Scientist: The target is the DUF971 domain-containing protein from Chlamydiota bacterium: MKEILLEMRQIGATTIELTYSDGVIKKLHLETVQKNCGCTRCKGGQAVAHPGVSVSKVSTVGRFGLKFYFLKGCQQGIYGHKQLRDIPCDF
The starting antibody Fv, numbered sequentially along each chain, is: VH: EVQLVESGGDLVKPGGSLKLSCAASGFTFQWSALSWVRQTPDKRLEWVATISFDDAESYYPDTVKGRFTISRDNAKNTLYLQMSSLKSEDTAMYYCTRRARYDYGSVIGLAYWGQGTSVTVSS VL: NIMMTQSPSSLAVSAGEKVTMNCKSSQSLFQSKENKNLLAWYQQKPGQSPKLLIYWASTRASGVPDRFTGSGSGTDFTLTISSVQTEDLAVYYCHQTKSLVEQTFGGGTKLEIK

In silico complex, binder last:
């Protein structure tokens, strides 16, 4: 993906905003991010997203994507930058 | 309140090196993109470098590429500009800048500027 | 690369007069996703850092007096000061915000008060 994630902002406890180099802005509830977990366990069953979930930390995984340290639920998912960009905005 | 405070500007000879710092507060530093913009003596504004959040990517115009390195220390909330092979053309006031965003996700522009730090390259 | 051109480079007027200055971009600054022209204006008073004055071509930043009006679209933009005050002595810059990485500014318009 040629568009680069430039910055992030947490909007309140439960929403994240992602800004890309081409001006695209994604506004997502953290529950929506968690719903899109692609780890083996979540893929093997229905992903469980916790309403109102927040994170303690968000970190990069090389140049591939982000890891979200959710306060509840699965913390195993690594979310690719293209994956995150393709999630429809929540608002 | 967002604050950006530059330091490290000095008088240096051509070919020399200098490292500028920008102390930041009032926002989530590690998640923000930041830029250096310089103002030359003729009052022109020139972009110098941009760094993405968590220093994943750095960008430069051709005029400084290979000579300048933007970096950040997220533990210290500090942005840096390492300058080497300095030329008289690099004489300028160097500003640390951050863009603002409106709540509806539209880009506003550079709302936050430090006071600047002066670099003079002269023999 | 989006080039920005400002005119005039300088002008001098008496307090109370109307001032118009122009900015042109080499590419359209219109963003269809948000229906906005991604153009900002800055005011830099002597001895100060630039201050954001106008964004989205025509929206005043917080605390900016009504006498400052931005207009234009696409590639042609105008900053108008309806009745110049002595404190408006400054250099004014336009800035394309369509690229979030590359920051391209016009050459500035210096406003002097007679």

Colleague: All structures and binding outcomes here are computed by prediction, not measured.

Scientist: What happens with heavy-chain W31P in CDR-H1 and R101F in CDR-H3?

Colleague: That design ranks far worse, with no reliable binding pose. W31 lies against target M8, R9, Q10 and V58 and shares a backbone hydrogen bond with M8, while R101 forms a salt bridge with target E17. Proline may distort that backbone pairing and phenylalanine cannot form the bridge, but their effects can't be separated.

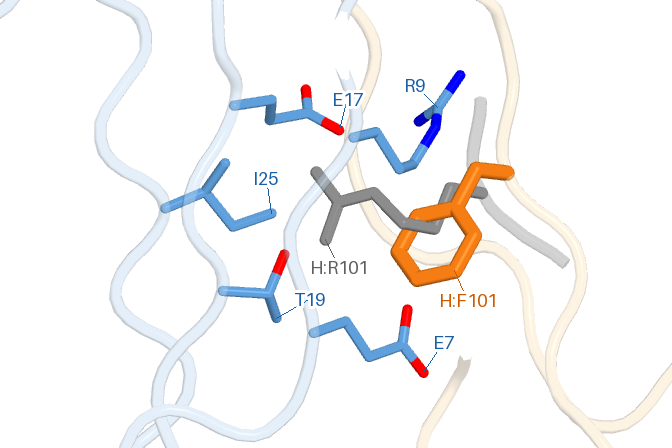
Heavy-chain R101F near target E7, R9, E17, T19 and I25, with the old side chain gray, the new one orange and target residues blue. Dashes in these pictures mark polar contacts in a single prediction; the text follows the consensus of the predictions, so the two can differ.

Scientist: And heavy-chain Y102W in CDR-H3 with light-chain L100Q in CDR-L3?

Colleague: The pair is predicted to be harmless, but no gain, so the start remains the working design. Tyrosine at 102 only grazes target R9, and tryptophan only grazes R9 and K27. Glutamine at 100 keeps leucine's contacts with target L6 and G23 and adds S21. Both positions seem to have some latitude.

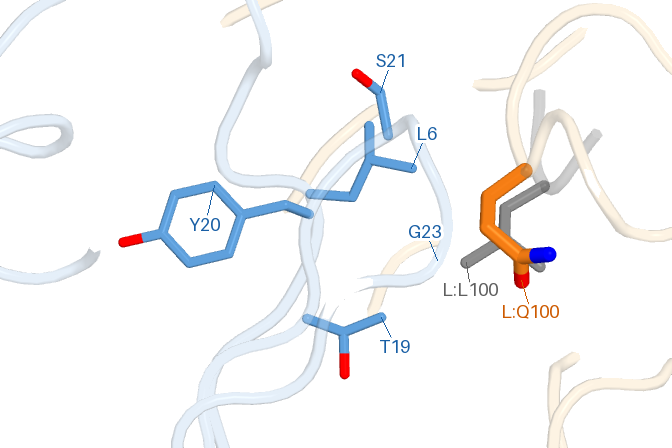
Light-chain L100Q with target L6, T19, Y20, S21 and G23.

Scientist: What about heavy-chain F53W in CDR-H2?

Colleague: It ranks better and becomes the working design. Tryptophan keeps phenylalanine's contacts with target L5 through M8, T60 and L66, and its backbone hydrogen bond with L6. It adds a hydrogen bond to the L5 backbone, though heavy-chain D54 loses one to T60. The indole probably suits this largely nonpolar patch because it offers both a broad ring and a donor.

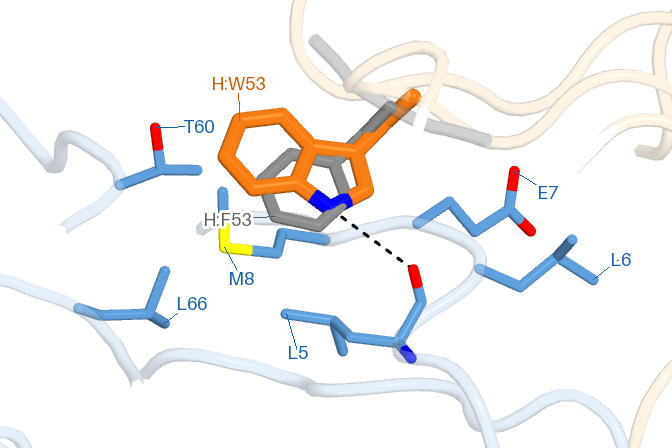
Heavy-chain F53W among target L5, L6, E7, M8, T60 and L66.

Scientist: How does heavy-chain W31N fare?

Colleague: It is predicted to bind much more weakly, so W31 stays. Asparagine touches only target R9, giving up the M8 backbone bond and the packing against M8, Q10 and V58. Heavy-chain W53 also loses its L5 bond and L66 contact, despite new light-chain contacts with target S21. A large ring at 31 may help seat both heavy-chain loops.

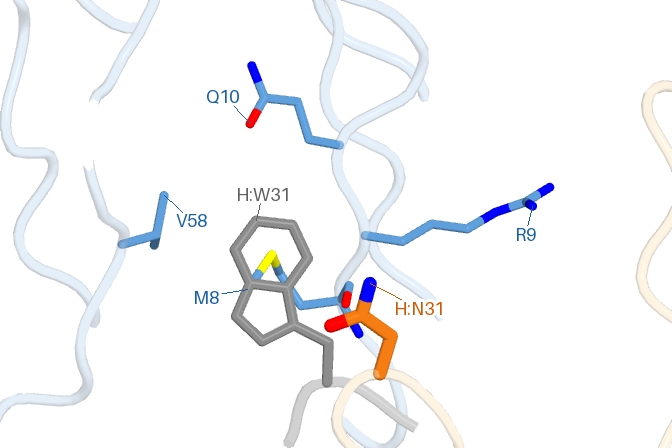
Heavy-chain W31N beside target M8, R9, Q10 and V58.

Scientist: What does heavy-chain R99L do in CDR-H3?

Colleague: The ranking hardly moves, and it isn't kept. The salt bridge to target E7 goes, and leucine makes no lasting contact. Heavy-chain A33 and S52 lose some packing too. Compensation may come from new contacts: heavy-chain S106 with target E17, heavy-chain I108 with I25, and light-chain Q31 with the D22 backbone.

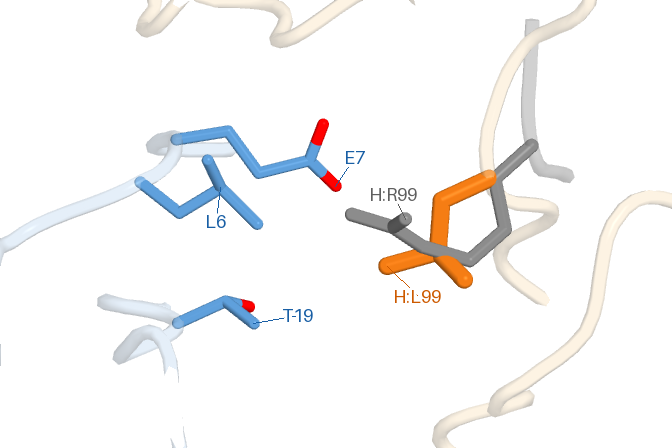
Heavy-chain R99L with target L6, E7 and T19.

Scientist: And heavy-chain S52D, in CDR-H2?

Colleague: That is predicted to be very harmful and is dropped. Serine sits against target L6, whereas the aspartate design has no dependable pose. My inference is that a charge is costly beside that leucine, especially with the acidic target E7 nearby.

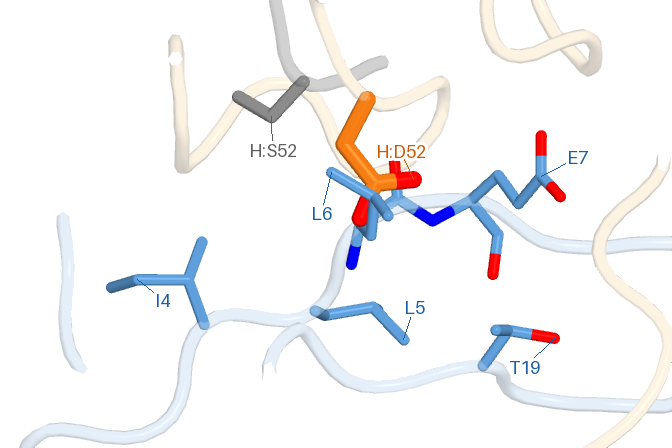
Heavy-chain S52D laid onto the earlier design's pose, with target I4, L5, L6, E7 and T19.

Scientist: What comes of heavy-chain W31Y together with R101Y?

Colleague: This design ranks far better, and both mutations enter the working design. Y31 keeps the M8 packing and backbone bond, sheds tryptophan's other packing, and hydrogen-bonds to the target V58 backbone. R101 bridges target E7 and E17 in the preceding design, but sits near the like-charged R9. Y101 hydrogen-bonds to E7 and T19 and rests against both, plus R9 and I25. A neutral, polar ring plausibly suits this mixed-charge surface, though neither mutation can take the credit alone.

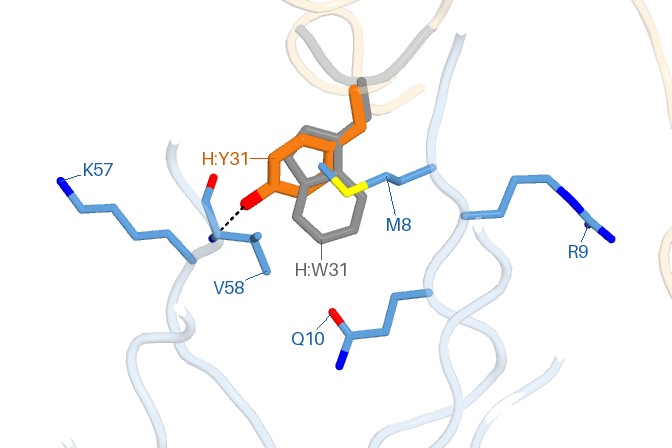
Heavy-chain W31Y with target M8, R9, Q10, K57 and V58.

Scientist: How about heavy-chain A33M in CDR-H1?

Colleague: Predicted binding is much weaker, so alanine stays. Methionine keeps the same contacts with target L6 and E7, including the backbone hydrogen bond to E7, while heavy-chain Y59 newly reaches L6 and light-chain L100 reaches S21. The contacts don't explain the drop; the longer side chain may be cramped.

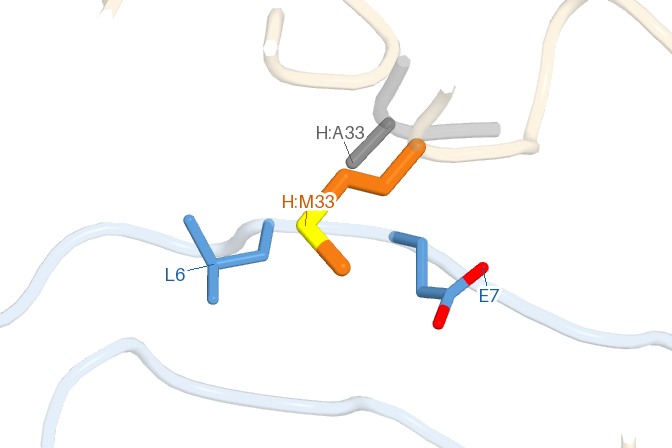
Heavy-chain A33M against target L6 and E7.

Scientist: What about heavy-chain Y101V and Y104W, both in CDR-H3?

Colleague: Together they rank far worse and are set aside. Valine retains only the contact with target R9, losing the E7 and T19 hydrogen bonds and the I25 packing. W104 keeps tyrosine's backbone bond to target K27 and its F91 contact, and adds packing against I11 and K27. Heavy-chain Y102 gains a backbone bond to R9. The losses point toward position 101, though it isn't isolated.

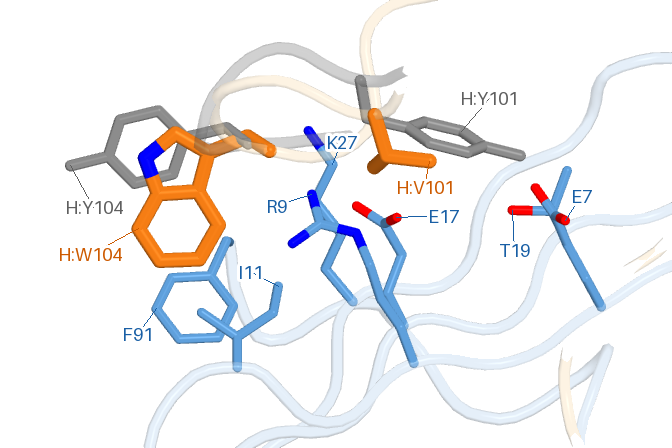
Heavy-chain Y104W and Y101V with target E7, R9, I11, E17, T19, K27 and F91.

Scientist: And heavy-chain W53D?

Colleague: It also ranks far worse, and no credible pose emerges. W53, which stays, covers target L5 through M8, S59, T60 and L66. A short, charged aspartate presumably can neither cover that patch nor shed its water cheaply there.

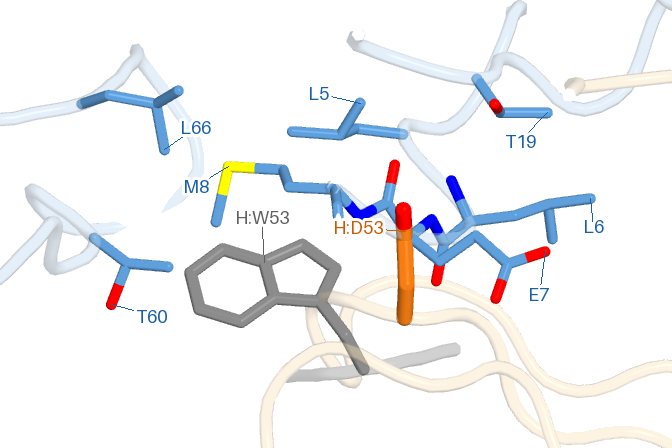
Heavy-chain W53D laid onto the earlier design's pose, with target L5, L6, E7, M8, T19, T60 and L66.

Scientist: What if heavy-chain Y31W and W53F restore those two starting residues?

Colleague: The design ranks worse, so the working design stands. W31 regains packing against target R9, Q10 and V58 but lacks tyrosine's bond to the V58 backbone. F53 loses the L5 hydrogen bond and the S59 and L66 contacts. Each mutation removes a bond to the target's backbone, and either might matter.

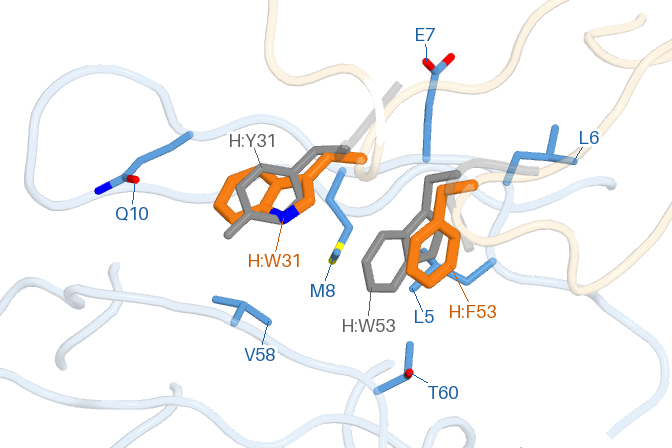
Heavy-chain W53F and Y31W with target L5, L6, E7, M8, Q10, V58 and T60.

Scientist: What does light-chain Q103L do in CDR-L3?

Colleague: It is predicted to be helpful and joins the working design. Neither glutamine nor leucine makes persistent contact with the target, but heavy-chain D103 gains a salt bridge with target R9. The effect looks indirect, perhaps through how the light chain supports CDR-H3.

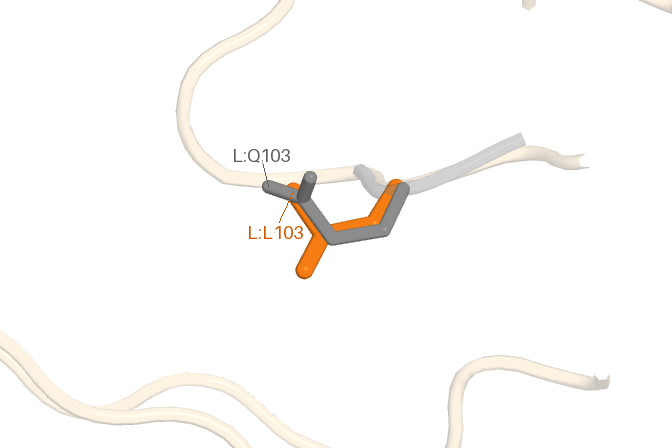
Light-chain Q103L, with no target residue close enough to be drawn.

Scientist: And heavy-chain W53F on its own?

Colleague: It ranks about the same, and W53 is retained. Phenylalanine again loses the target L5 bond and the S59 and L66 contacts, while heavy-chain Y101 gains a hydrogen bond to T19. Tryptophan's advantage thus seems to depend on context. This also hints that Y31W drives the drop in the double reversion, although the light chain now differs.

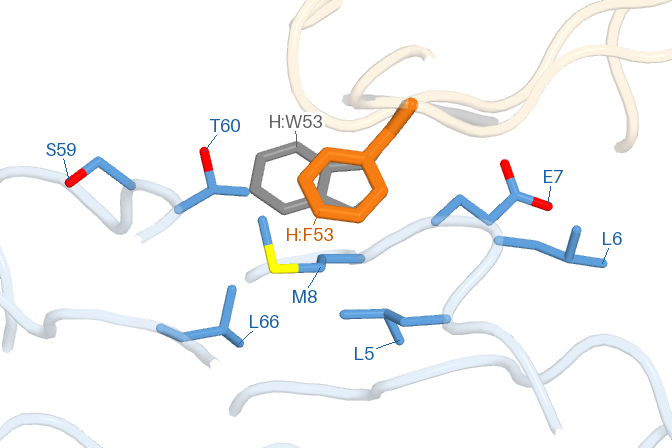
Heavy-chain W53F among target L5, L6, E7, M8, S59, T60 and L66.

Scientist: How does heavy-chain D103I in CDR-H3 turn out?

Colleague: It is predicted to be harmless, without earning a place. Aspartate bridges target R9 and touches I11; isoleucine only brushes those and E17. Heavy-chain Y104 loses its T15 contact and its backbone bond to E17, but heavy-chain G105 takes up an E17 bond and Y101 bonds to T19. The R9 bridge appears dispensable, so it may not explain the benefit of light-chain Q103L.

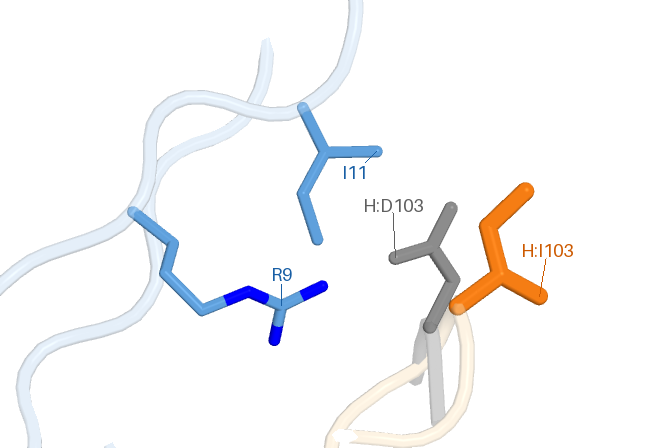
Heavy-chain D103I beside target R9 and I11.

Scientist: What about heavy-chain Y31E with Y101K?

Colleague: The pair is predicted to bind far more weakly, so both tyrosines stay. E31 keeps the target M8 contacts but trades V58 for R9 and a bond to the Q10 backbone. K101 loses E7, T19 and I25 and puts a positive charge beside R9. Heavy-chain W53 and Y104 lose contacts as well. Lost ring packing and charge repulsion could both contribute.

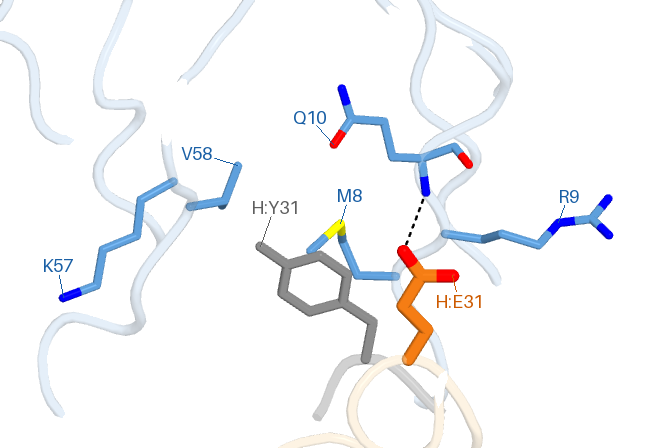
Heavy-chain Y31E with target M8, R9, Q10, K57 and V58.

Scientist: And heavy-chain S52P with G105A, in CDR-H2 and CDR-H3?

Colleague: That design ranks worse and isn't carried forward. Proline keeps serine's target L6 contact and adds I4, which heavy-chain E57 stops touching. Alanine, like glycine, only skims target E17, I25 and K27, and heavy-chain Y101 gains the T19 bond. These contacts offer no clear cause, though both mutations restrict the backbone and might strain their loops.

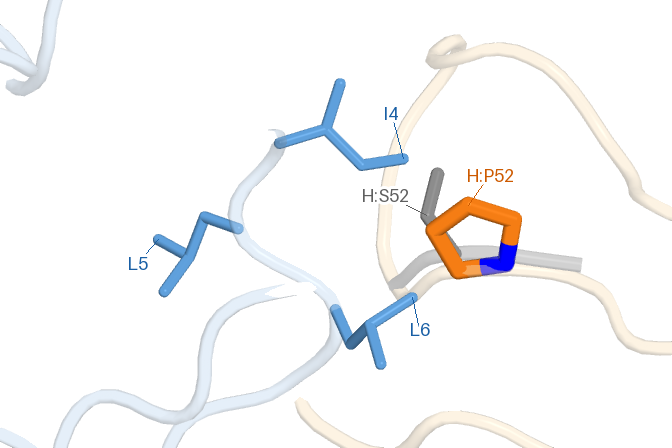
Heavy-chain S52P with target I4, L5 and L6.

Scientist: What happens with heavy-chain R99Q?

Colleague: It is predicted to be very harmful, so R99 stays. The salt bridge with target E7 dwindles to a faint contact. Heavy-chain Y31 loses its V58 packing, D103 its R9 bridge and Y104 its I11 contact, despite new bonds from D54 to T60 and Y101 to T19. Since leucine is tolerated earlier, losing arginine isn't always costly. That earlier design still has heavy-chain R101, which might cover for it near E7.

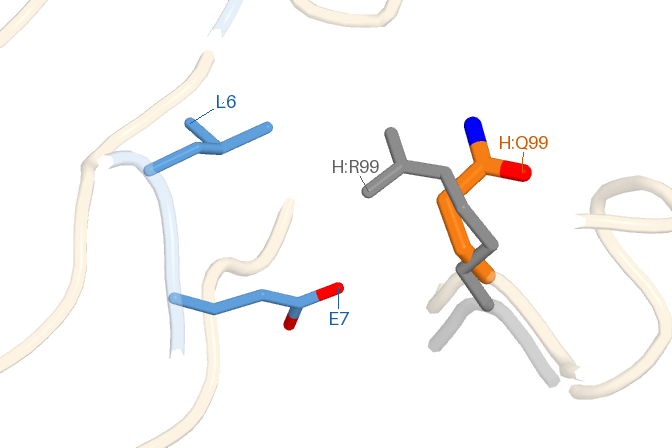
Heavy-chain R99Q near target L6 and E7.

Scientist: And heavy-chain A33Y?

Colleague: It ranks far worse, with no trustworthy pose, and is dropped. Alanine fits against target L6 and E7 while its backbone bonds to E7. Taken with the methionine result, this suggests there is little room for bulk.

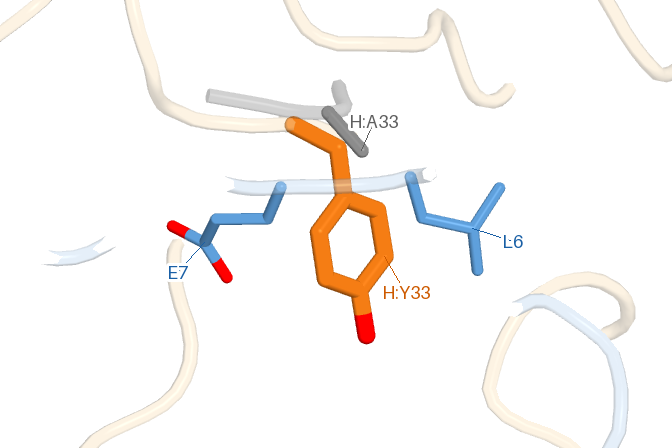
Heavy-chain A33Y with target L6 and E7.

Scientist: Which design is best overall?

Colleague: The one with heavy-chain W31Y, F53W and R101Y and light-chain Q103L. It ranks far better than the start and has a confidently predicted interface: VH: EVQLVESGGDLVKPGGSLKLSCAASGFTFQYSALSWVRQTPDKRLEWVATISWDDAESYYPDTVKGRFTISRDNAKNTLYLQMSSLKSEDTAMYYCTRRAYYDYGSVIGLAYWGQGTSVTVSS VL: NIMMTQSPSSLAVSAGEKVTMNCKSSQSLFQSKENKNLLAWYQQKPGQSPKLLIYWASTRASGVPDRFTGSGSGTDFTLTISSVQTEDLAVYYCHQTKSLVELTFGGGTKLEIK

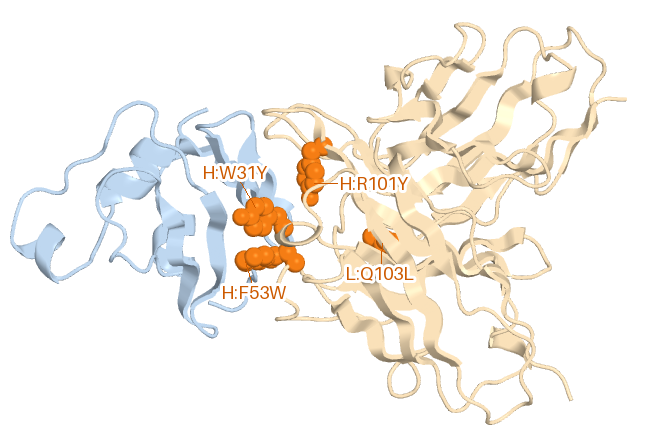
The whole final complex, with the target pale blue, the binder pale orange and side chains that differ from the start as orange spheres.

Scientist: So what does this target want from a binder?

Colleague: The predictions favor gripping the target's L5 to R9 stretch with aromatic rings and backbone hydrogen bonds. On the heavy chain, that means tyrosine at 31 against M8 and V58, tryptophan or phenylalanine at 53 over L5 through M8 and T60, and tyrosine at 101 across E7, R9, T19 and I25. Small residues fit best at heavy-chain 33 and 52, beside target L6, and R99 is worth keeping opposite E7 once 101 is tyrosine.

Around that core, heavy-chain Y104 covers target I11, T15 and F91, while heavy-chain E57 pairs with R63 and light-chain E34 with K27, though none is varied alone. Leucine is favored at light-chain 103, apparently indirectly. Heavy-chain 102 and 103 and light-chain 100 look more forgiving.

On the heavy chain, the predictions argue against bulk at 33, aspartate at 52 or 53, glutamine at 99 and losing the ring at 31. Judging only from paired mutations, they also disfavor valine or lysine at 101 and stiffening 52 and 105 together.